# Fitting an antibody to the strands and loops of a phage head closure protein

The chemical problem at this site on a Bacteroides phage head closure protein was its mixed surface. Charged side chains lay beside hydrophobic ones and exposed backbone groups, and covering any polar group meant replacing the hydrogen bonds it would otherwise make with water.

Target sequence: MQAGQLKDIIEFEKRELITNEFNEQMIEYHKCLTTKAQVEYSSGSRAIENNEMVVNYSPTFNIRYYHNINETMRIKFNNQYYRIVSIQPFKQYQYKRIITELINE

Starting antibody Fv: VH: EVQLVESGGGLVQPGGSLRLSCAASGFTVSDYFIHWVRQAPGKGLEWVASIYASKSYTSYADSVKGRFTISADTSKNTAYLQMNSLRAEDTAVYYCARDSDDFDDDSQFTQEYWGQGTLVTVSS VL: DIQMTQSPSSLSASVGDRVTITCRASQSINFLLAWYQQKPGKAPKLLIYSASSLQSGVPSRFSGSRSGTDFTLTISSLQPEDFATYYCQQTYNTPSTFGQGTKVEIK

Predicted structure:
Amino acid sequence: MQAGQLKDIIEFEKRELITNEFNEQMIEYHKCLTTKAQVEYSSGSRAIENNEMVVNYSPTFNIRYYHNINETMRIKFNNQYYRIVSIQPFKQYQYKRIITELINE
Amino acid sequence: EVQLVESGGGLVQPGGSLRLSCAASGFTVSDYFIHWVRQAPGKGLEWVASIYASKSYTSYADSVKGRFTISADTSKNTAYLQMNSLRAEDTAVYYCARDSDDFDDDSQFTQEYWGQGTLVTVSS
Amino acid sequence: DIQMTQSPSSLSASVGDRVTITCRASQSINFLLAWYQQKPGKAPKLLIYSASSLQSGVPSRFSGSRSGTDFTLTISSLQPEDFATYYCQQTYNTPSTFGQGTKVEIK
């Protein structure tokens, strides 16, 4: 493992169920971890939709292995939110690789 | 070598504004986390705000959100804390601090370098 | 917010004593905890980072340890220059939070 590879800052938010003033259950996200990360962008993936070629960018975040995170959390980075698609262990390098996609709302 | 010098503190009335400066030397201010940490008289330390300018990251304590703005000016190698709508409970010594070097991936948000502080007194 | 509870709030000790200060986190923070020393009128000084790693230039009589969410700062043989206030800080999440401090005084 090379020291100093984690140059970016990301925030993890966990999902919590709350009851609003109208007695309805709602989902809120609350920041639960702020940590250093390496951000990697894929070159883009190609997809065909409605006979058009669409290029998708999907950031990957590398963090230290010892962080307790799960796929129900989301990541905030550069004022954008990312859904966690998968978490891949790189135990021999003591990293986790997090595959994400942008949350468009 | 690494130095942080705070300035801009003083006496201000409730509801007023002040801008604190943190002049940095020995490093480029935008390349490190810069923090403002305050200490009310006779009390403990309270984190206020942080900026990592080259990564477009800022974070604020809930007690100051919406009232305080942290920023950095790389051409002057200086970080700022703009404090608006000041309250009596904002009275404190304000320290500017820099994180440890980035090459240790396990040491996050630890303040190795500190200025000597600047006093802000909010009193009518 | 993650609350950090220090104990004791103050203690009296003599030069040569072994001093132990405890900090408890309100939730898991892994090992992401720092210890600072502060003398009156001075800025805080970093002693320990990542629960147990000694900052460069800090005497080896200072050590840190972790058991779950309980963290301990130990001074193995107190020296005259160690009379100060000590703070723990969680470095797991923002807002970063400090314990309320432990004042170590001359007996």

The effect of each mutation was inferred from a prediction, so structures and outcomes alike were computed, not measured. Numbering runs sequentially along each chain and follows no antibody scheme.

In the starting model, heavy-chain CDR-H1 and CDR-H2 covered the strand carrying target Ile9. CDR-H3 reached from the target's N-terminal loop to its Lys36 and Arg64, while the light chain met the strand around target Thr34 and the loop bearing target Tyr66.

## CDR-H2 and the two CDR3 loops

The first step paired heavy-chain Ser59Asn with Asp104Lys, and the modelled interaction got weaker. Position 59 only grazed target Lys31 either way. Asp104 had made a backbone hydrogen bond to target Lys36, whereas the lysine merely brushed target Ala3, and neighbouring heavy-chain Asp106 and Gln108 also lost hydrogen bonds. The loop may have shifted, though neither mutation was tested alone.

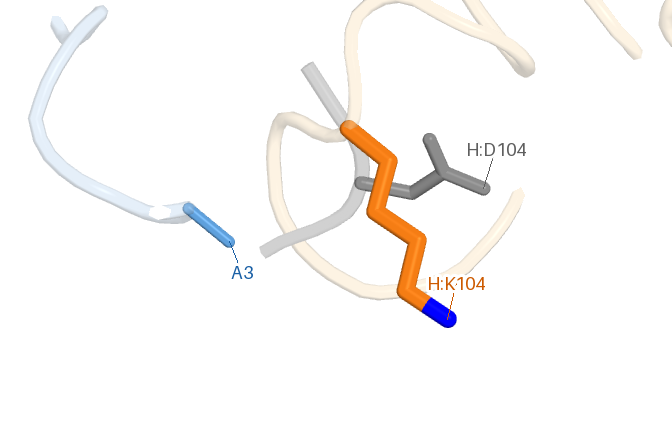
Heavy-chain Asp104Lys near target Ala3, with the old side chain gray, the new one orange and target residues blue. Each close-up shows one of several predicted models, with close polar atoms joined by dashes; the description keeps to bonds found in a majority of the models.

Heavy-chain Ser59Pro with Phe103Tyr came out far behind the starting design in the prediction. The variant could not be placed reliably on the target. Both original residues had been peripheral, Phe103 just skimming target Ala3 and Gly4, so lost contacts explained little. Proline may have distorted the antibody's own backbone.

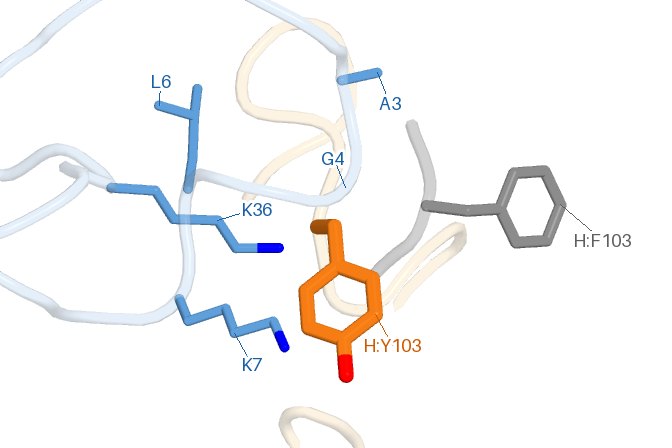
Heavy-chain Phe103Tyr with target Ala3, Gly4, Leu6, Lys7 and Lys36.

With heavy-chain Asp104Asn and Asp106Tyr, the modelled interaction became much weaker, and no dependable pose emerged. Asp106 had formed a salt bridge with target Arg64 and a hydrogen bond to target Tyr66. Tyrosine could not supply that charge pairing, and the asparagine removed another negative charge from the same loop.

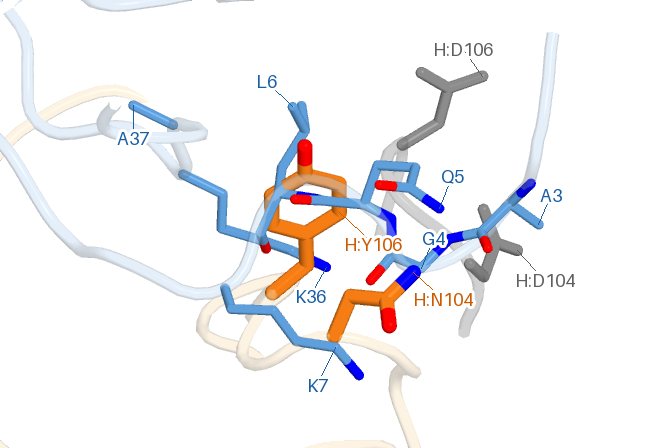
Heavy-chain Asp106Tyr and Asp104Asn laid onto the earlier pose, with target Ala3 to Lys7, Lys36 and Ala37.

Heavy-chain Gln108Tyr plus light-chain Asn93Asp also fell far behind in the prediction, leaving the binding geometry uncertain. Both original amides had hydrogen-bonded to backbone along the target strand running through Thr34. An amide can both donate and accept hydrogen bonds; aspartate lacks the donor, and tyrosine probably could not fit the same way.

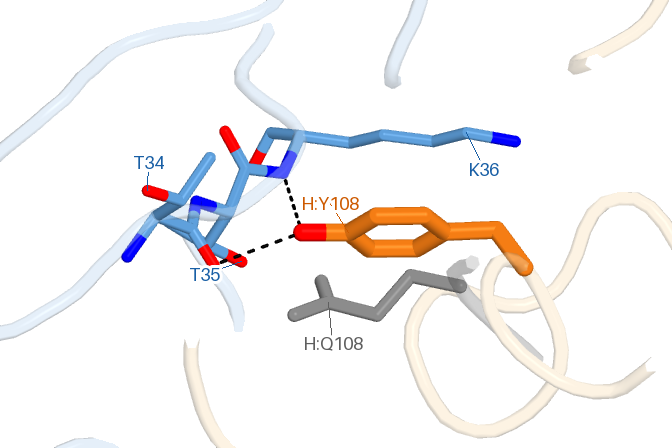
Heavy-chain Gln108Tyr beside target Thr34, Thr35 and Lys36.

## Around target Ile9, Thr34 and Tyr66

The next step combined heavy-chain Tyr57Phe with light-chain Thr94Asp, and the modelled interaction got stronger. Phe57 gave up the hydroxyl's hydrogen bond to target Glu11 but still packed against target Ile9 and Glu11, and now reached Thr34. Asp94 exchanged threonine's hydrogen bonds to target Lys31 and Thr34 for a salt bridge with that lysine. Either the packing or the charge pair could have helped. Both mutations were carried forward in the best design so far.

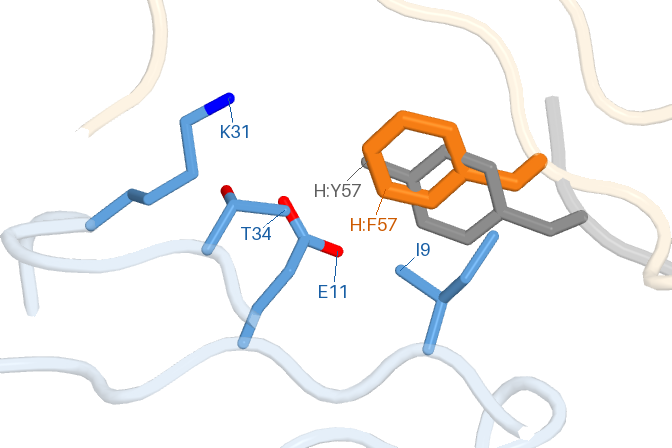
Heavy-chain Tyr57Phe with target Ile9, Glu11, Lys31 and Thr34.

Heavy-chain Asp104Tyr with light-chain Tyr92Leu left the prediction about level, and the pair was not kept. In this background, position 104 had no consistent target contact with either side chain. Leu92 rested on target Tyr66 where the tyrosine had met target His67. Heavy-chain Asp99 gained a salt bridge to target Lys36, without a net benefit.

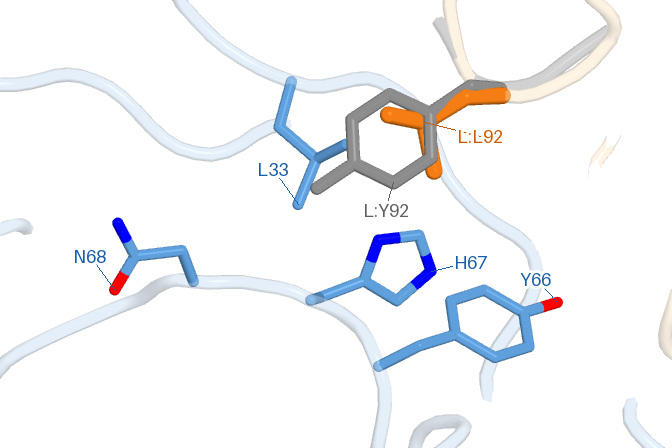
Light-chain Tyr92Leu with target Leu33, Tyr66, His67 and Asn68.

When light-chain Tyr92Leu was instead paired with heavy-chain Asp106Glu, the design came out far behind in the prediction. Glu106 stayed against target Tyr66 but lost the salt bridge to target Arg64, while Leu92 only grazed target Leu33. Heavy-chain Asp105 also lost its hydrogen bond to target Tyr95. Since Leu92 had been tolerated in the previous pairing, glutamate's extra length was a plausible, though unproven, cause: the same charge need not reach the same place.

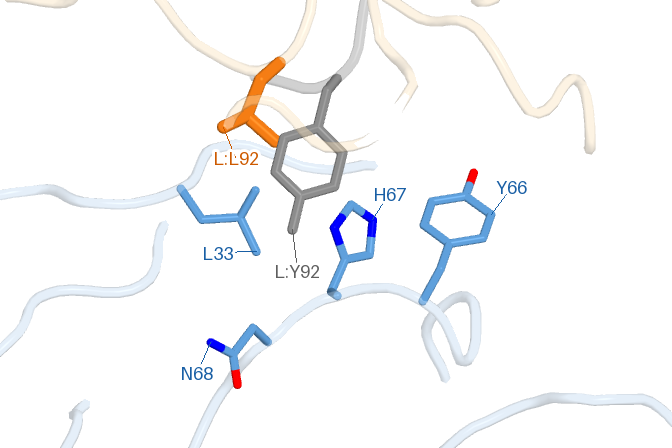
Light-chain Tyr92Leu in this pairing, with target Leu33, Tyr66, His67 and Asn68.

Heavy-chain Phe33Arg and Phe57Ile made the modelled interaction much weaker, with no trustworthy placement. Both rings had covered target Ile9, and Phe33 had also touched target Lys36. Arginine may have put an unwelcome positive charge near that lysine, while branched isoleucine offered less reach than the ring it replaced.

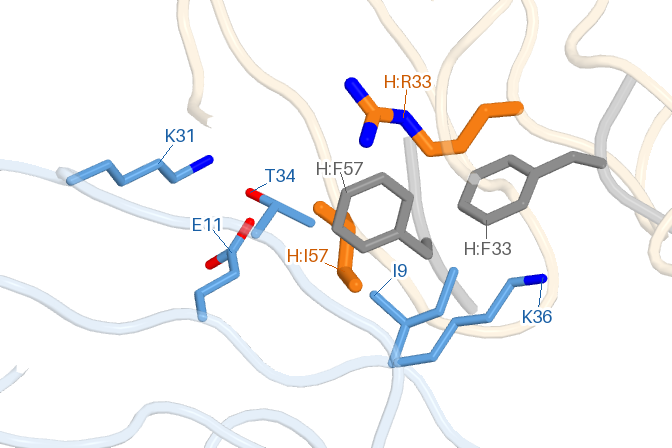
Heavy-chain Phe57Ile and Phe33Arg with target Ile9, Glu11, Lys31, Thr34 and Lys36.

Light-chain Phe31Met with Asn93Ile landed far behind in the prediction. The complex was too uncertain to read new contacts from. Phe31 had leaned on target Tyr66, and Asn93 had hydrogen-bonded to the backbone of target Cys32 and Thr34. Like the earlier aspartate, isoleucine lacked a side-chain donor, which may have left target backbone unpaired.

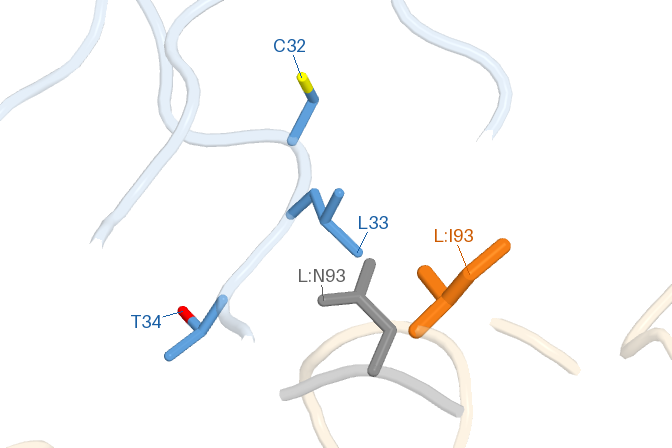
Light-chain Asn93Ile laid onto the earlier pose, beside target Cys32, Leu33 and Thr34.

## The charged contacts of the heavy chain

After heavy-chain Asp102Tyr and Asp105Ser, the modelled interaction was much weaker and the pose unresolved. Asp102 had formed a salt bridge with target Lys36. Asp105 had hydrogen-bonded to target Tyr95 and the backbone of target Gly4 and Gln5. Serine's short hydroxyl was unlikely to span those partners, and tyrosine offered the lysine no countercharge.

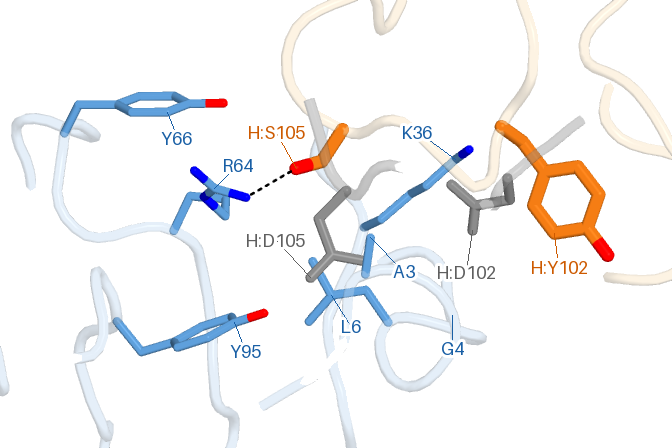
Heavy-chain Asp105Ser and Asp102Tyr among target Gly4, Leu6, Lys36, Arg64 and Tyr95.

The prediction put heavy-chain Lys55Phe with Asp106Pro far behind the best design so far. No convincing complex formed in the model. The pair removed the charges that had met target Asp8 and Arg64, respectively, and proline could also have bent CDR-H3 out of shape.

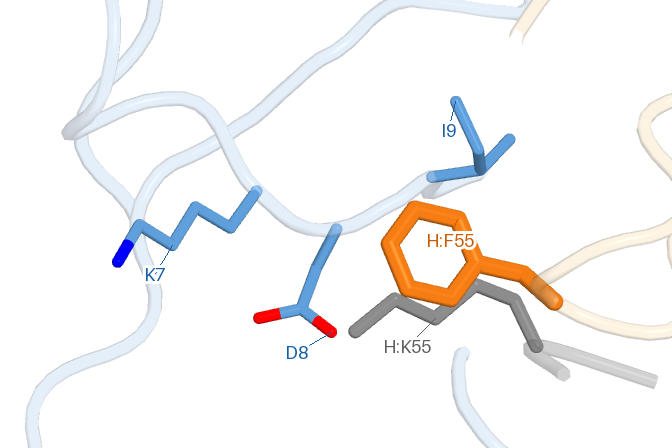
Heavy-chain Lys55Phe beside target Lys7, Asp8 and Ile9.

Heavy-chain Asp102Val with Asp105Phe likewise gave a much weaker modelled interaction and no reliable pose. Neither hydrophobic side chain could take over the salt bridge to target Lys36 or the hydrogen bonds around target Gly4 and Tyr95. Together with the tyrosine and serine pairing, this suggested that at least one of these carboxylates mattered.

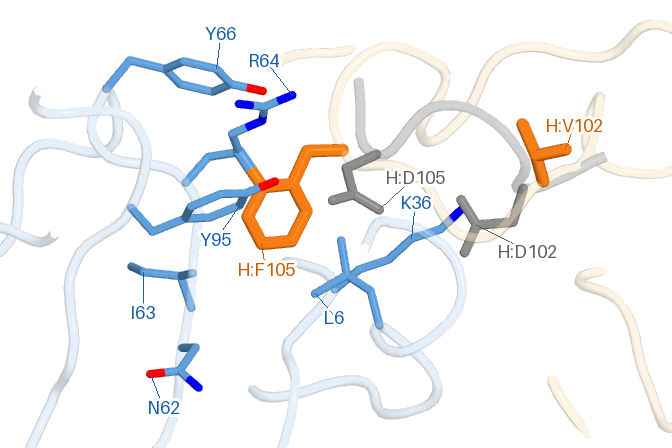
Heavy-chain Asp105Phe and Asp102Val with target Leu6, Lys36, Arg64, Tyr66 and Tyr95.

## The aromatic contacts

Heavy-chain Phe33Leu with light-chain Asp94Trp came out ahead in the prediction. Leu33 stayed on target Ile9 but no longer touched target Lys36, which gained a salt bridge from heavy-chain Asp99. Trp94 gave up the salt bridge to target Lys31, packed on target Thr34 and made a backbone-to-backbone hydrogen bond with it. The smaller leucine may have made room around Lys36, and tryptophan may have seated CDR-L3 better, but their shares could not be separated. Both entered the best design so far.

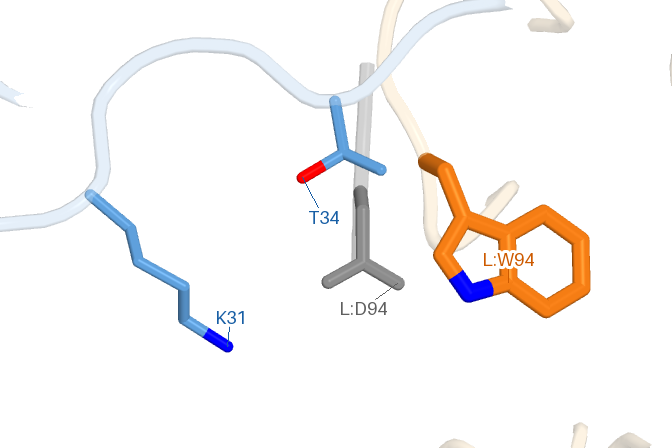
Light-chain Asp94Trp with target Lys31 and Thr34.

The modelled interaction got much weaker with heavy-chain Tyr52Phe and Asp104Pro. Phe52 still packed on target Ile9, and position 104 had scarcely touched the target beforehand. Nearby, however, heavy-chain Asp105 lost its hydrogen bond to target Tyr95, and Gln108 lost its bond to the backbone of target Lys36. Proline may have reshaped the loop, although the missing hydroxyl could not be ruled out.

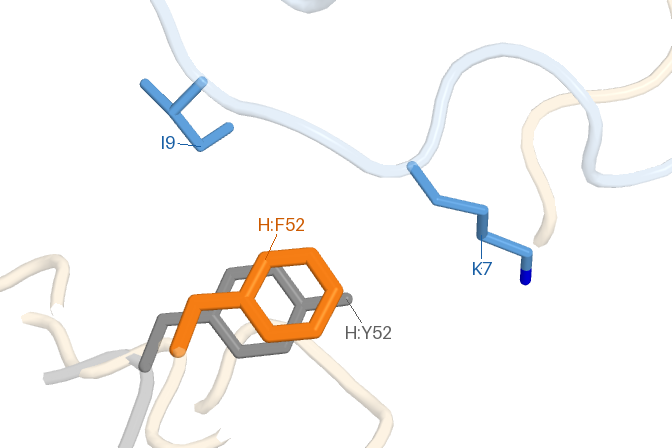
Heavy-chain Tyr52Phe beside target Lys7 and Ile9.

Heavy-chain Tyr52Lys and light-chain Tyr92Trp left the design far behind in the prediction, without a credible pose. The heavy-chain tyrosine had covered target Ile9, and the light-chain one target Tyr66 and His67. A charge beside the isoleucine or a bulkier ring against the loop could each have been disruptive.

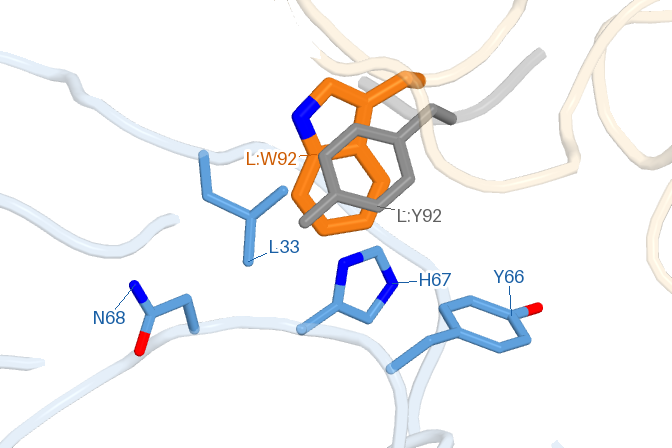
Light-chain Tyr92Trp laid onto the earlier pose, with target Leu33, Tyr66, His67 and Asn68.

Light-chain Asn30Pro with Phe31Glu made essentially no difference to the modelled interaction and was not carried forward. Pro30 kept the contact with target Tyr66, while Glu31 lost the ring's packing on target Tyr65 and Tyr66. That packing was apparently dispensable here, or offset by changes such as light-chain Tyr92 reaching target Leu33.

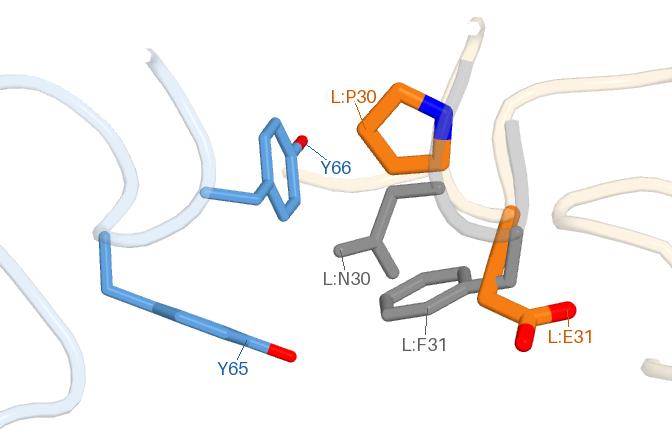
Light-chain Asn30Pro and Phe31Glu beside target Tyr65 and Tyr66.

Heavy-chain Asp104Ser with Phe109His came out far behind in the prediction. Position 104 remained peripheral, but His109 did not retain phenylalanine's packing on target Thr35 and Lys36. The hydrogen bonds from heavy-chain Asp105 to target Tyr95 and from light-chain Trp94 to target Thr34 also disappeared. A new salt bridge between Asp105 and target Arg64 evidently did not compensate.

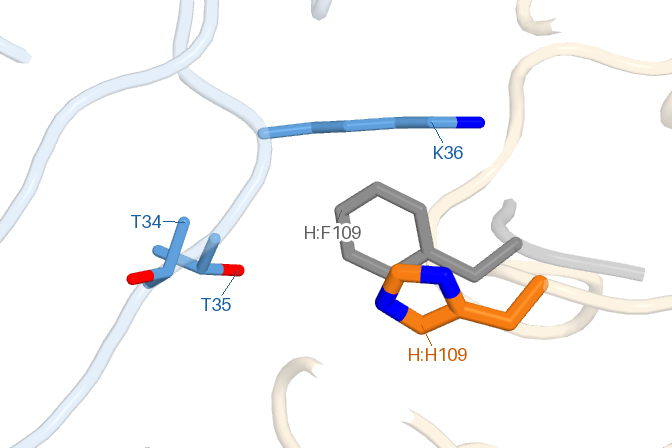
Heavy-chain Phe109His with target Thr34, Thr35 and Lys36.

With heavy-chain Phe109Ser and light-chain Leu32Pro, the modelled interaction was again much weaker. Pro32 still touched target Tyr66, but Ser109 made no lasting contact, and light-chain Trp94 once more lost its backbone bond to target Thr34. Both replacements at 109 were smaller and more polar, suggesting that the phenyl ring helped seat the antibody on this strand, though neither was tested alone.

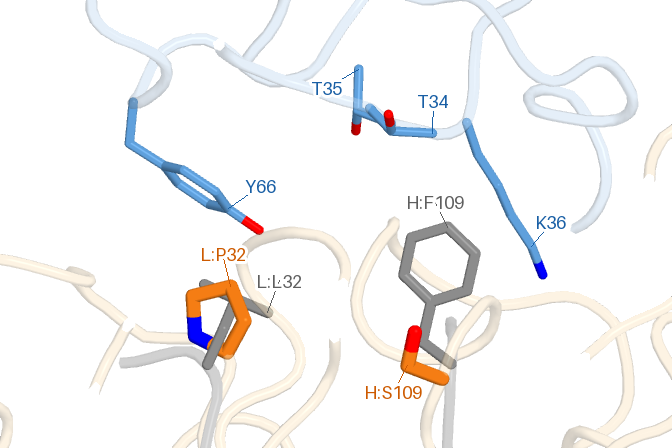
Heavy-chain Phe109Ser and light-chain Leu32Pro with target Thr34, Thr35, Lys36 and Tyr66.

## What this target wants from a binder

The best design overall carried heavy-chain Phe33Leu and Tyr57Phe, plus light-chain Thr94Trp, reached by way of aspartate. It came out far ahead of the starting antibody in the prediction, with a confidently modelled interface.

Final Fv: VH: EVQLVESGGGLVQPGGSLRLSCAASGFTVSDYLIHWVRQAPGKGLEWVASIYASKSFTSYADSVKGRFTISADTSKNTAYLQMNSLRAEDTAVYYCARDSDDFDDDSQFTQEYWGQGTLVTVSS VL: DIQMTQSPSSLSASVGDRVTITCRASQSINFLLAWYQQKPGKAPKLLIYSASSLQSGVPSRFSGSRSGTDFTLTISSLQPEDFATYYCQQTYNWPSTFGQGTKVEIK

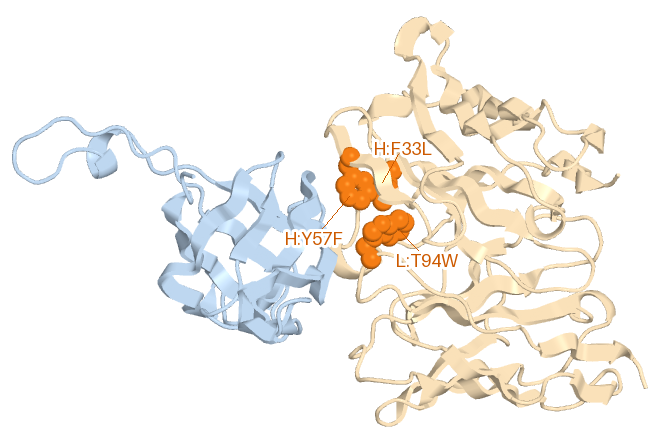
The whole final complex, with the target pale blue, the antibody pale orange and side chains that differ from the start as orange spheres.

The predictions favored an acidic CDR-H3: heavy-chain Asp99 and Asp102 against target Lys36, Asp106 against target Arg64, and Asp105 bonding to target Tyr95 and the N-terminal backbone. Heavy-chain Lys55 supplied the opposite charge for target Asp8. Along the strand from target Cys32 to Lys36, they favored the amides of heavy-chain Gln108 and light-chain Asn93.

Around that polar network, they favored hydrophobic cover: heavy-chain Leu33, Tyr52 and Phe57 on target Ile9, heavy-chain Phe109 on target Thr35 and Lys36, and light-chain Trp94 on target Thr34. The light-chain rim around target Tyr66 tolerated some variation.

Because mutations came in pairs, the warnings apply to combinations. The predictions disfavored those that replaced aspartate at heavy-chain 102, 105 or 106, removed the strand-binding amides, put positive charge over target Ile9, shrank heavy-chain Phe109, or introduced proline into CDR-H2 or CDR-H3.